The target was a dinitrogenase iron-molybdenum cofactor biosynthesis domain-containing protein. Its modelled binding site combined a helical surface of small side chains with nearby arginines and acidic residues, and the binder was a nanobody. Structures were predicted and the effect of each replacement was inferred from computation, so nothing here was measured.

Target sequence: MKYKIAVASTDGKVINQHFGRAEVFYIVEADSGGLTFTYEESRKTVPICRGQEHDESQLKAVAAILKDCDYILVSRIGASARAALDQNNIEAFELPGYIEDSIRKLLAYIEVQKSLCGL

Starting nanobody: EVQLVESGGGLVQPGGSLTLSCAASGSISRFDEMAWYRQAPGKKRELVAGIYLSGSPFYMDSVKGRFTISRDNAKNSVYLQMNSLRAEDTAVYYCTAYNDSPTPELESDYWGQGTLVTVSS

In silico complex, binder last:
Amino acid sequence: MKYKIAVASTDGKVINQHFGRAEVFYIVEADSGGLTFTYEESRKTVPICRGQEHDESQLKAVAAILKDCDYILVSRIGASARAALDQNNIEAFELPGYIEDSIRKLLAYIEVQKSLCGL
Amino acid sequence: EVQLVESGGGLVQPGGSLTLSCAASGSISRFDEMAWYRQAPGKKRELVAGIYLSGSPFYMDSVKGRFTISRDNAKNSVYLQMNSLRAEDTAVYYCTAYNDSPTPELESDYWGQGTLVTVSS
């Protein structure tokens, strides 16, 4: 099983950006059973202006840029942004830290969820 | 600092209704959005519904048409009306208040302690 994961990072090493302030997302493909991660590309986004109803269209635009991703890893994300991502079947996790460590945590979580549902 | 206190949880039969309340110790007009999250045993915390400062609501697909979020700024309160409840709605429900600021020192994210909703026959 392979997952496409967007990560909010300024340097491609650490997940350190809030969803709404990220200017770039790194796209990583990860194998559900392995420890191997493949960097695919980066995607530029425009930071979202703060706090208002008109931010919803900006949120939807960023979510559309990432619509092929299964998961997004950020340092922080608000409820309205989570709702926008959900419309594209993207699940967000607040997992700041080194990208590899955070992806390992995500993959471990997904595996436990699949085991509970499969049994 | 703002404290959020949820109330209204309890035991209810499938198909039933409950109203959750979130009382804030201070003005909720300061926050860009407020929201309800829930966490069922063994599952991660998930968003349920939110409401902008303007009063415009947003809902996750799992609760659309069944749940209604509202706010009363004069009472510094947010409400979640939950109708047509199902077993999968069983969870601890948390109220949240959120600002997204370009200045990190002004960012705020407050959580209540939660109120338990059990949907069971």
């Amino acid at each position: 099983m392979k997952y496409k994961i967007a990560v909010a990072s300024t340097d491609g090493k650490v997940i350190n950006q809030h969803f709404g302030r990220a200017e770039v997302f790194y796209i990583v493909e990860a194998d559900s059973g392995g420890l191997t991660f493949t960097y695919e590309e980066s995607r530029k986004t425009v930071p979202i202006c703060r706090g208002q109803e008109h931010d919803e269209s900006q949120l939807k635009a960023v979510a559309a840029i990432l619509k092929d991703c299964d998961y997004i890893l950020v340092s922080r994300i608000g409820a309205s942004a989570r709702a926008a991502l959900d419309q594209n079947n993207i699940e967000a996790f607040e997992l700041p830290g080194y990208i590899e460590d955070s992806i390992r945590k995500l993959l471990a979580y997904i595996e436990v969820q699949k085991s509970l549902c499969g049994l | 600092e703002v404290q959020l206190v949820e109330s209204g949880g309890g035991l209810v039969q499938p198909g039933g209704s409950l109203t959750l309340s979130c009382a804030a110790s201070g003005s909720i007009s300061r926050f860009d959005e407020m929201a309800w999250y829930r966490q069922a045993p063994g599952k991660k915390r998930e968003l349920v519904a939110g409401i902008y400062l303007s009063g415009s609501p947003f809902y996750m697909d799992s609760v659309k048409g069944r749940f209604t979020i509202s706010r009363d700024n004069a009472k510094n309160s947010v409400y979640l009306q939950m109708n047509s409840l199902r077993a999968e709605d069983t969870a601890v429900y948390y109220c949240t208040a959120y600002n997204d600021s370009p200045t990190p020192e002004l960012e705020s994210d407050y959580w209540g302690q939660g109120t338990l909703v059990t949907v069971s026959s």

Numbering ran sequentially along each chain, without an antibody scheme. At the start, binder E33, L47 and F58 gathered around target A79, S80 and A83, while binder Y98 lay against target R76, I77 and G78. Each design was built from, and compared with, the best so far, called the working design.

The first design combined A to M at position 35 with S to D at position 101, and computed binding went down. In CDR1, methionine pressed against target A79, which alanine had only grazed. In CDR3, the backbone hydrogen bond from position 101 to target R21 disappeared, and elsewhere binder K44 lost its salt bridge to target E91. Either replacement could have been responsible.

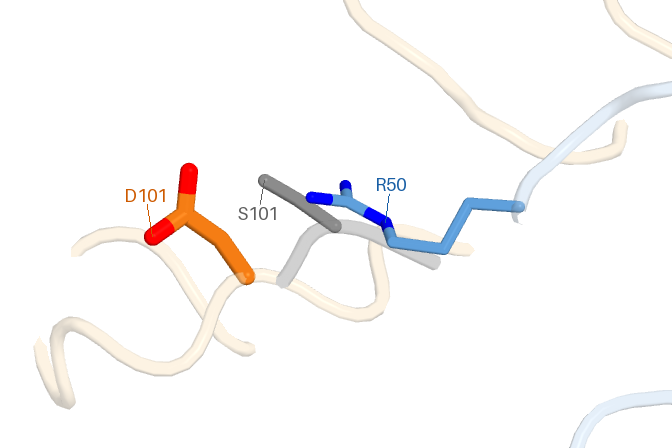
S to D at position 101 beside target R50, with the old side chain gray, the new one orange and the target's residues blue. The close-ups each come from a single predicted structure, whose polar contacts are dashed; a bond that most other predictions lack is treated as absent in the text.

Replacing F with M at position 58, in CDR2, brought a large predicted loss. Phenylalanine had covered target A79, S80 and A83, whereas the methionine variant could not be placed reliably. A flat, rigid ring probably suited these small residues better than a flexible chain.

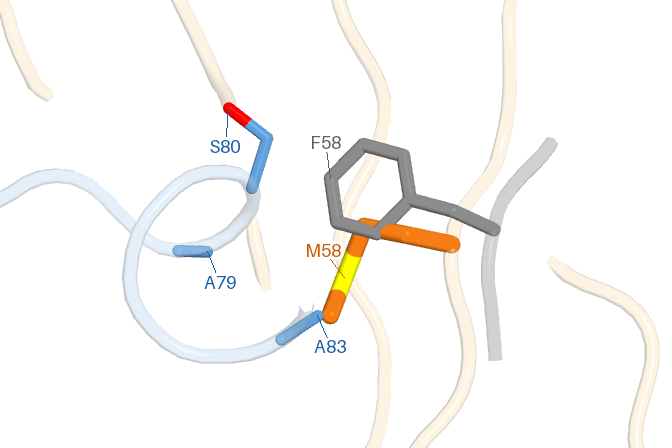
F to M at position 58, with target A79, S80 and A83.

Y to K at position 52 and S to Y at position 54 were together predicted to be tolerated. Both original CDR2 residues had contacted target E53. Lysine instead formed a salt bridge with target D55 while staying against S80, and the new tyrosine rested on target G51. The exchanges appeared to balance, and neither was kept.

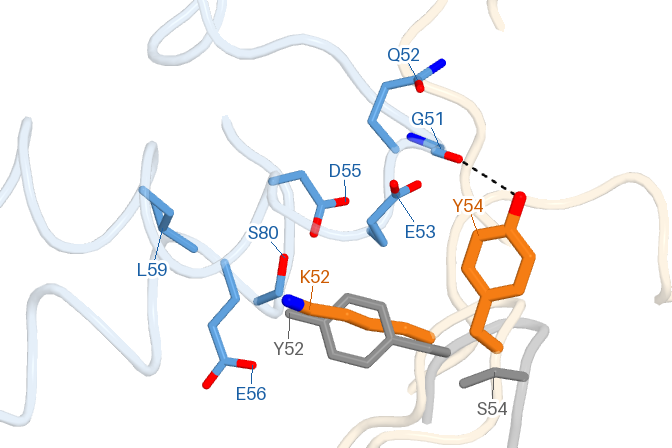
Y to K at position 52 and S to Y at position 54, with target G51, E53, D55 and S80.

A design with Y to P at position 52 and D to E at position 100 scored below the working design. Proline met target H54 in place of E53 and S80. Aspartate's hydrogen bond to target H18 and salt bridge to R21 gave way to a glutamate beside target E53. Charge repulsion may have contributed, as may proline's constraint on the backbone.

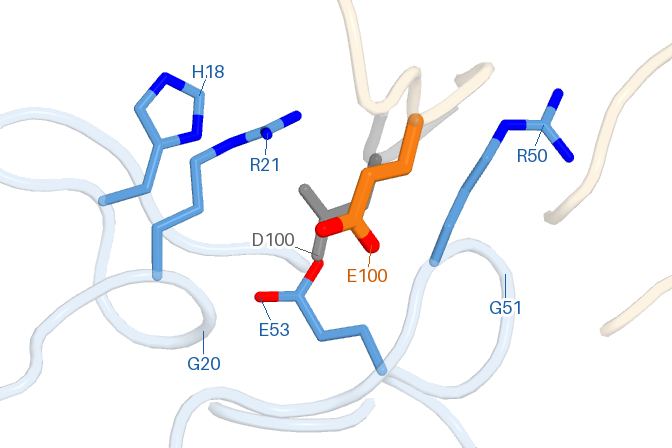
D to E at position 100, with target H18, R21 and E53.

With D to Q at position 109, computed binding stayed level. This CDR3 aspartate had only brushed target R76, and glutamine found no lasting partner, suggesting that the charge mattered little here. Aspartate stayed.

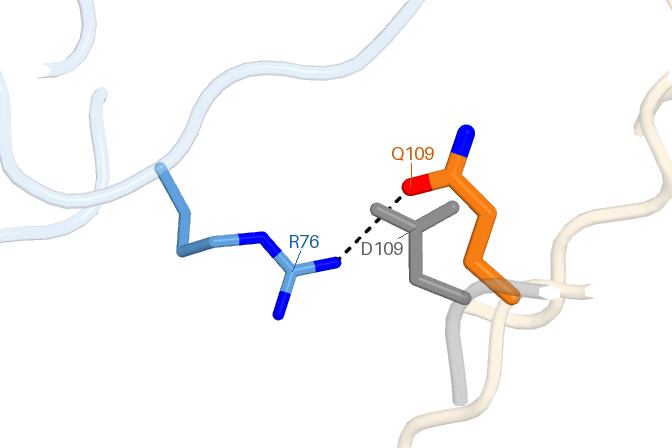
D to Q at position 109, with target R76.

N to Y at position 99 scored about the same as the working design and was not adopted. Asparagine had scarcely reached target R76, and tyrosine made no consistent contact, so the added CDR3 ring apparently had nothing to cover.

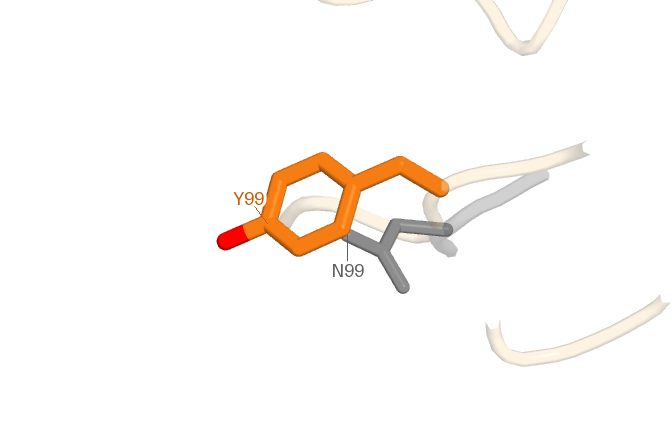
N to Y at position 99, with no target residue near enough to draw.

A to Q at position 35, paired with S to R at position 56, was predicted to be severely damaging. Alanine had sat at the edge of target A79 and serine against target E53, but no dependable arrangement emerged afterwards. Crowding at position 35 was plausible, although the pairing left the cause open.

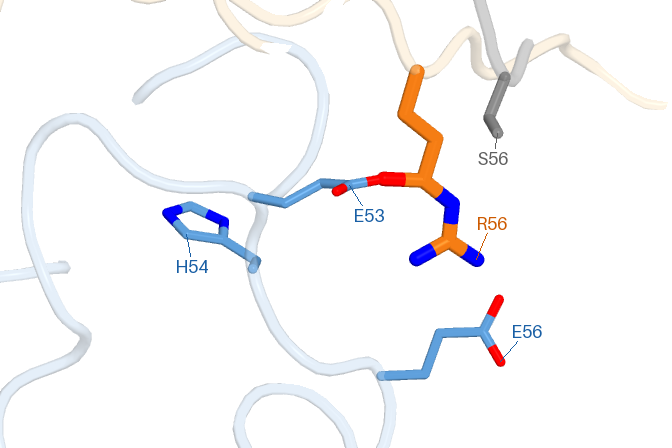
S to R at position 56, with target E53, H54 and E56.

D to N at position 32 plus E to A at position 107 left computed binding essentially unchanged. Asparagine preserved the CDR1 contact with target G51, while alanine gave up CDR3 salt bridges to target R21 and R76. Those bridges may have added little, as often happens when water competes for charged groups. The pair was set aside.

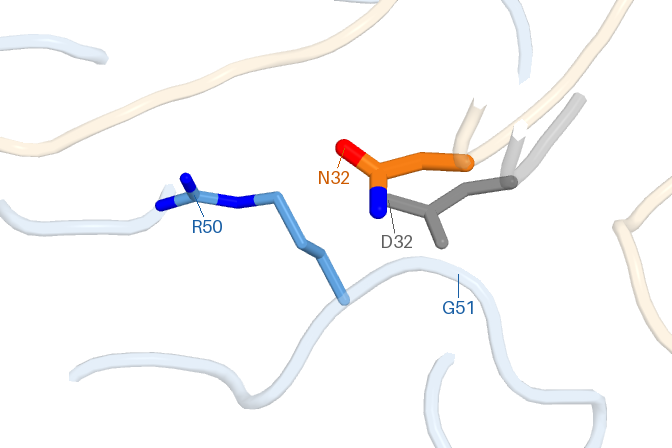
D to N at position 32, with target R50 and G51.

L to R at position 53 was predicted to boost binding, and it entered the working design. Neither side chain held a steady contact from this CDR2 position. Elsewhere, binder E33 gained contact with target G78 and binder P102 left target R50, but these shifts did not clearly explain the gain.

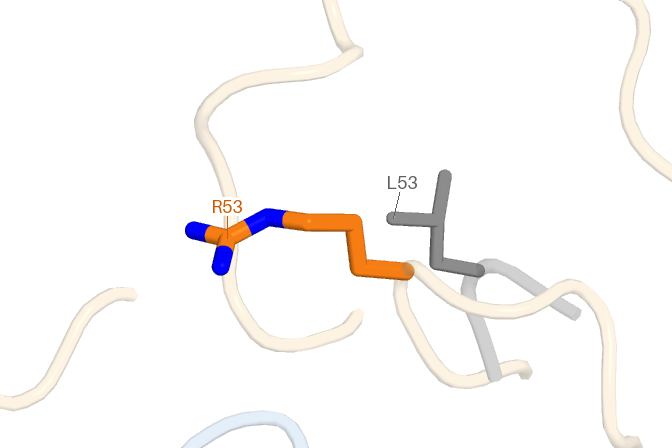
L to R at position 53, with no target residue within drawing range.

Y to F at position 52 and N to T at position 99 produced a predicted gain, and both were carried forward. In the working design, tyrosine had rested only on target S80; phenylalanine also reached D55, E56 and L59. Threonine kept the backbone hydrogen bond that asparagine was by then making to target R76, and binder E33 gained a salt bridge to target R50. Losing the hydroxyl may have let the ring settle against the helix, though neither replacement was tested alone.

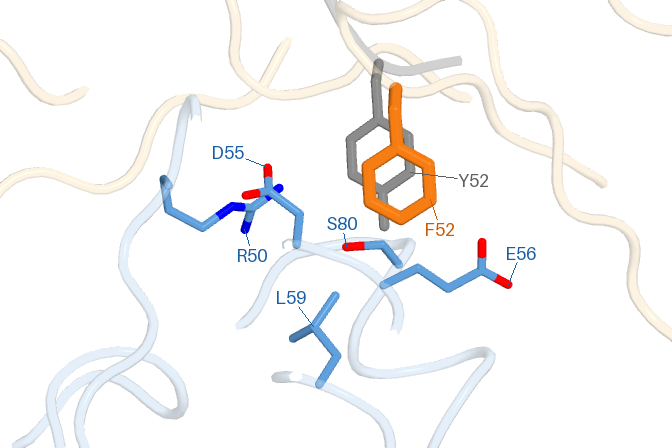
Y to F at position 52, with target D55, E56, L59 and S80.

F to V at position 52 with S to R at position 56 scored level with the working design. Valine gave up most of the ring's packing, while arginine formed salt bridges with target D55 and E56, where serine had merely skimmed E56. Charge pairing may have offset the lost surface. The working design stayed as it was.

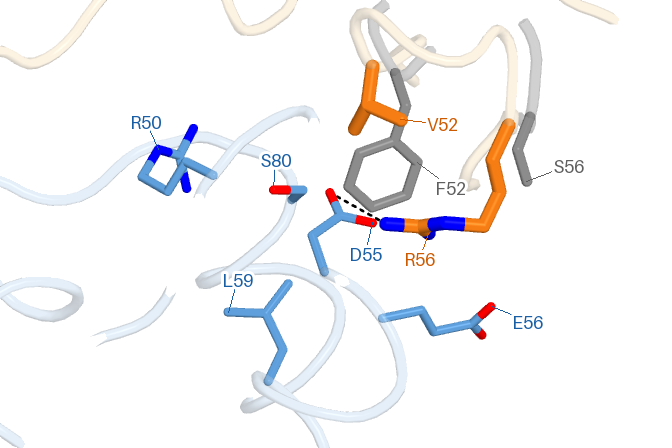
F to V at position 52 and S to R at position 56, with target D55, E56, L59 and S80.

After Y to R at position 98 and P to L at position 102, computed binding went down sharply. Tyrosine had lain along target R76, I77 and G78, and proline against target R21; the variant had no trustworthy placement. A positive charge among target arginines, the missing ring or a looser CDR3 could each have contributed.

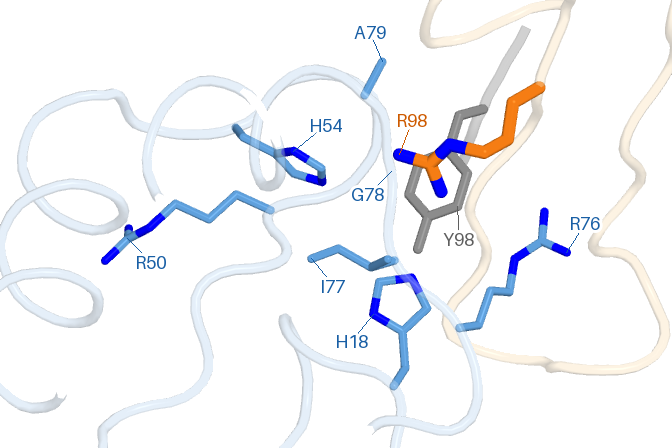
Y to R at position 98, with target H18, R76, I77 and G78.

T to D at position 99 was predicted to diminish binding greatly. The backbone hydrogen bond to target R76 vanished, and binder F52 lost contact with target D55 and L59. Since asparagine, tyrosine and threonine had all been accommodated, the negative charge was the likelier problem than size, perhaps rearranging the loop beside binder D100.

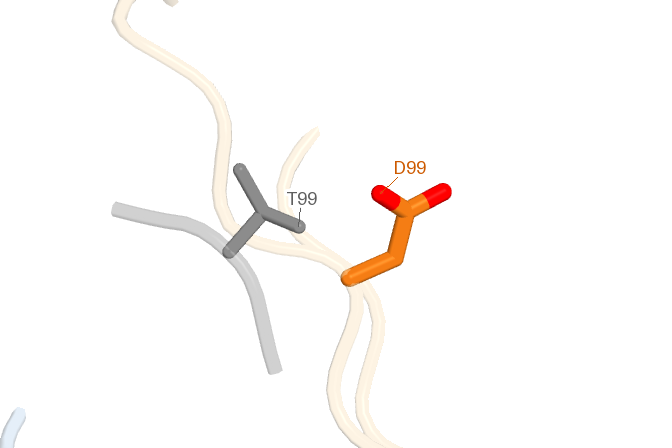
T to D at position 99, with no target residue close enough to show.

The design carrying F to W at position 58 and Y to S at position 98 scored far below the working design. Tryptophan still covered target A79, S80 and A83, but serine retained only a glancing contact with target R76 and none with I77 or G78. That pointed to the missing tyrosine ring, without clearing tryptophan.

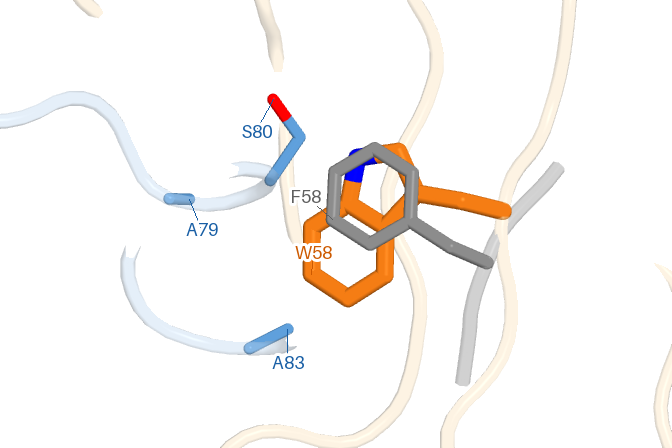
F to W at position 58, with target A79, S80 and A83.

A to F at position 35 and S to D at position 108 gave a large predicted loss. Alanine had lightly touched target A79, and position 108 had made a backbone hydrogen bond to target R76. The new complex was too uncertain to assign contacts. Bulk at position 35 was again a suspect, but the added CDR3 charge could not be excluded.

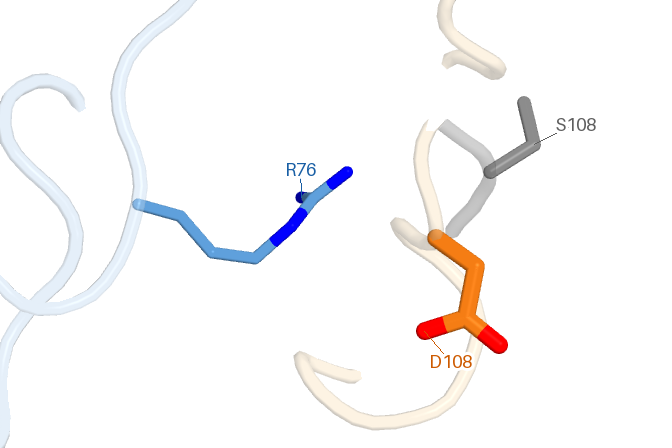
S to D at position 108, laid onto the earlier design's pose, with target R76.

With R to L at position 53 and D to E at position 109, computed binding went up, and both were kept. The restored leucine grazed target G51 just as arginine had, and glutamate, like aspartate, sat near the negative charge of target E94. These contacts did not explain the gain. CDR3 may have settled differently: binder Y98 and P102 gained contacts with target H18, and binder D100 formed a salt bridge with target R50, although binder T99 lost its bond to target R76.

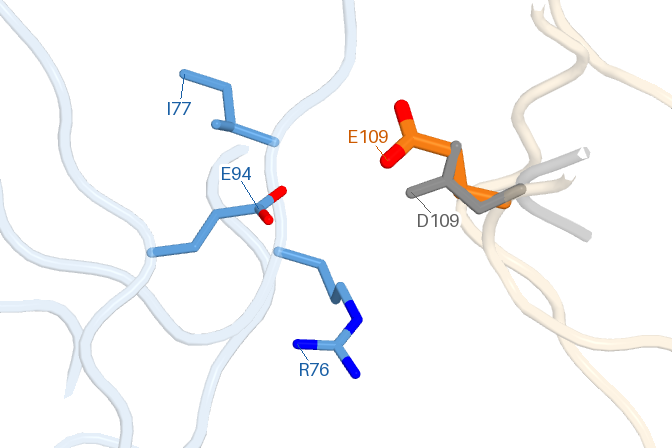
D to E at position 109, with target R76, I77 and E94.

This was the best design overall, scoring far above the start with a confidently predicted interface. Its net replacements were Y to F at position 52, N to T at position 99 and D to E at position 109.

Final nanobody: EVQLVESGGGLVQPGGSLTLSCAASGSISRFDEMAWYRQAPGKKRELVAGIFLSGSPFYMDSVKGRFTISRDNAKNSVYLQMNSLRAEDTAVYYCTAYTDSPTPELESEYWGQGTLVTVSS

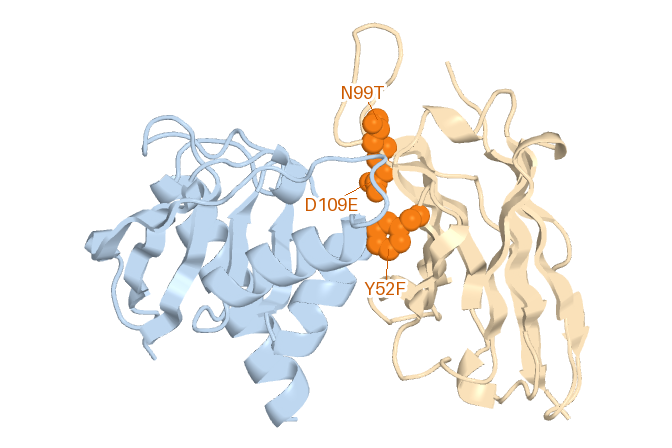
The whole final complex, with the target pale blue, the binder pale orange and side chains differing from the start as orange spheres.

For this target, the predictions favored three aromatic binder residues: F58 over target A79, S80 and A83; Y98 along target R76 to G78; and F52 against target D55, E56, L59 and S80. Position 52 also accepted lysine or valine alongside a second replacement. Around these rings, acidic binder D32, E33 and D100 paired with target R50, and E33 hydrogen-bonded to the backbone of target A79 and S80. From the binder's framework, Y37, L47 and M60 supplied hydrophobic cover for that helix, and K44 paired with target E91.

The predictions argued most directly against methionine at binder position 58 and aspartate at 99. On the evidence of paired replacements only, they also favored keeping alanine at 35 and the ring at 98, and avoiding proline at 52 combined with glutamate at 100.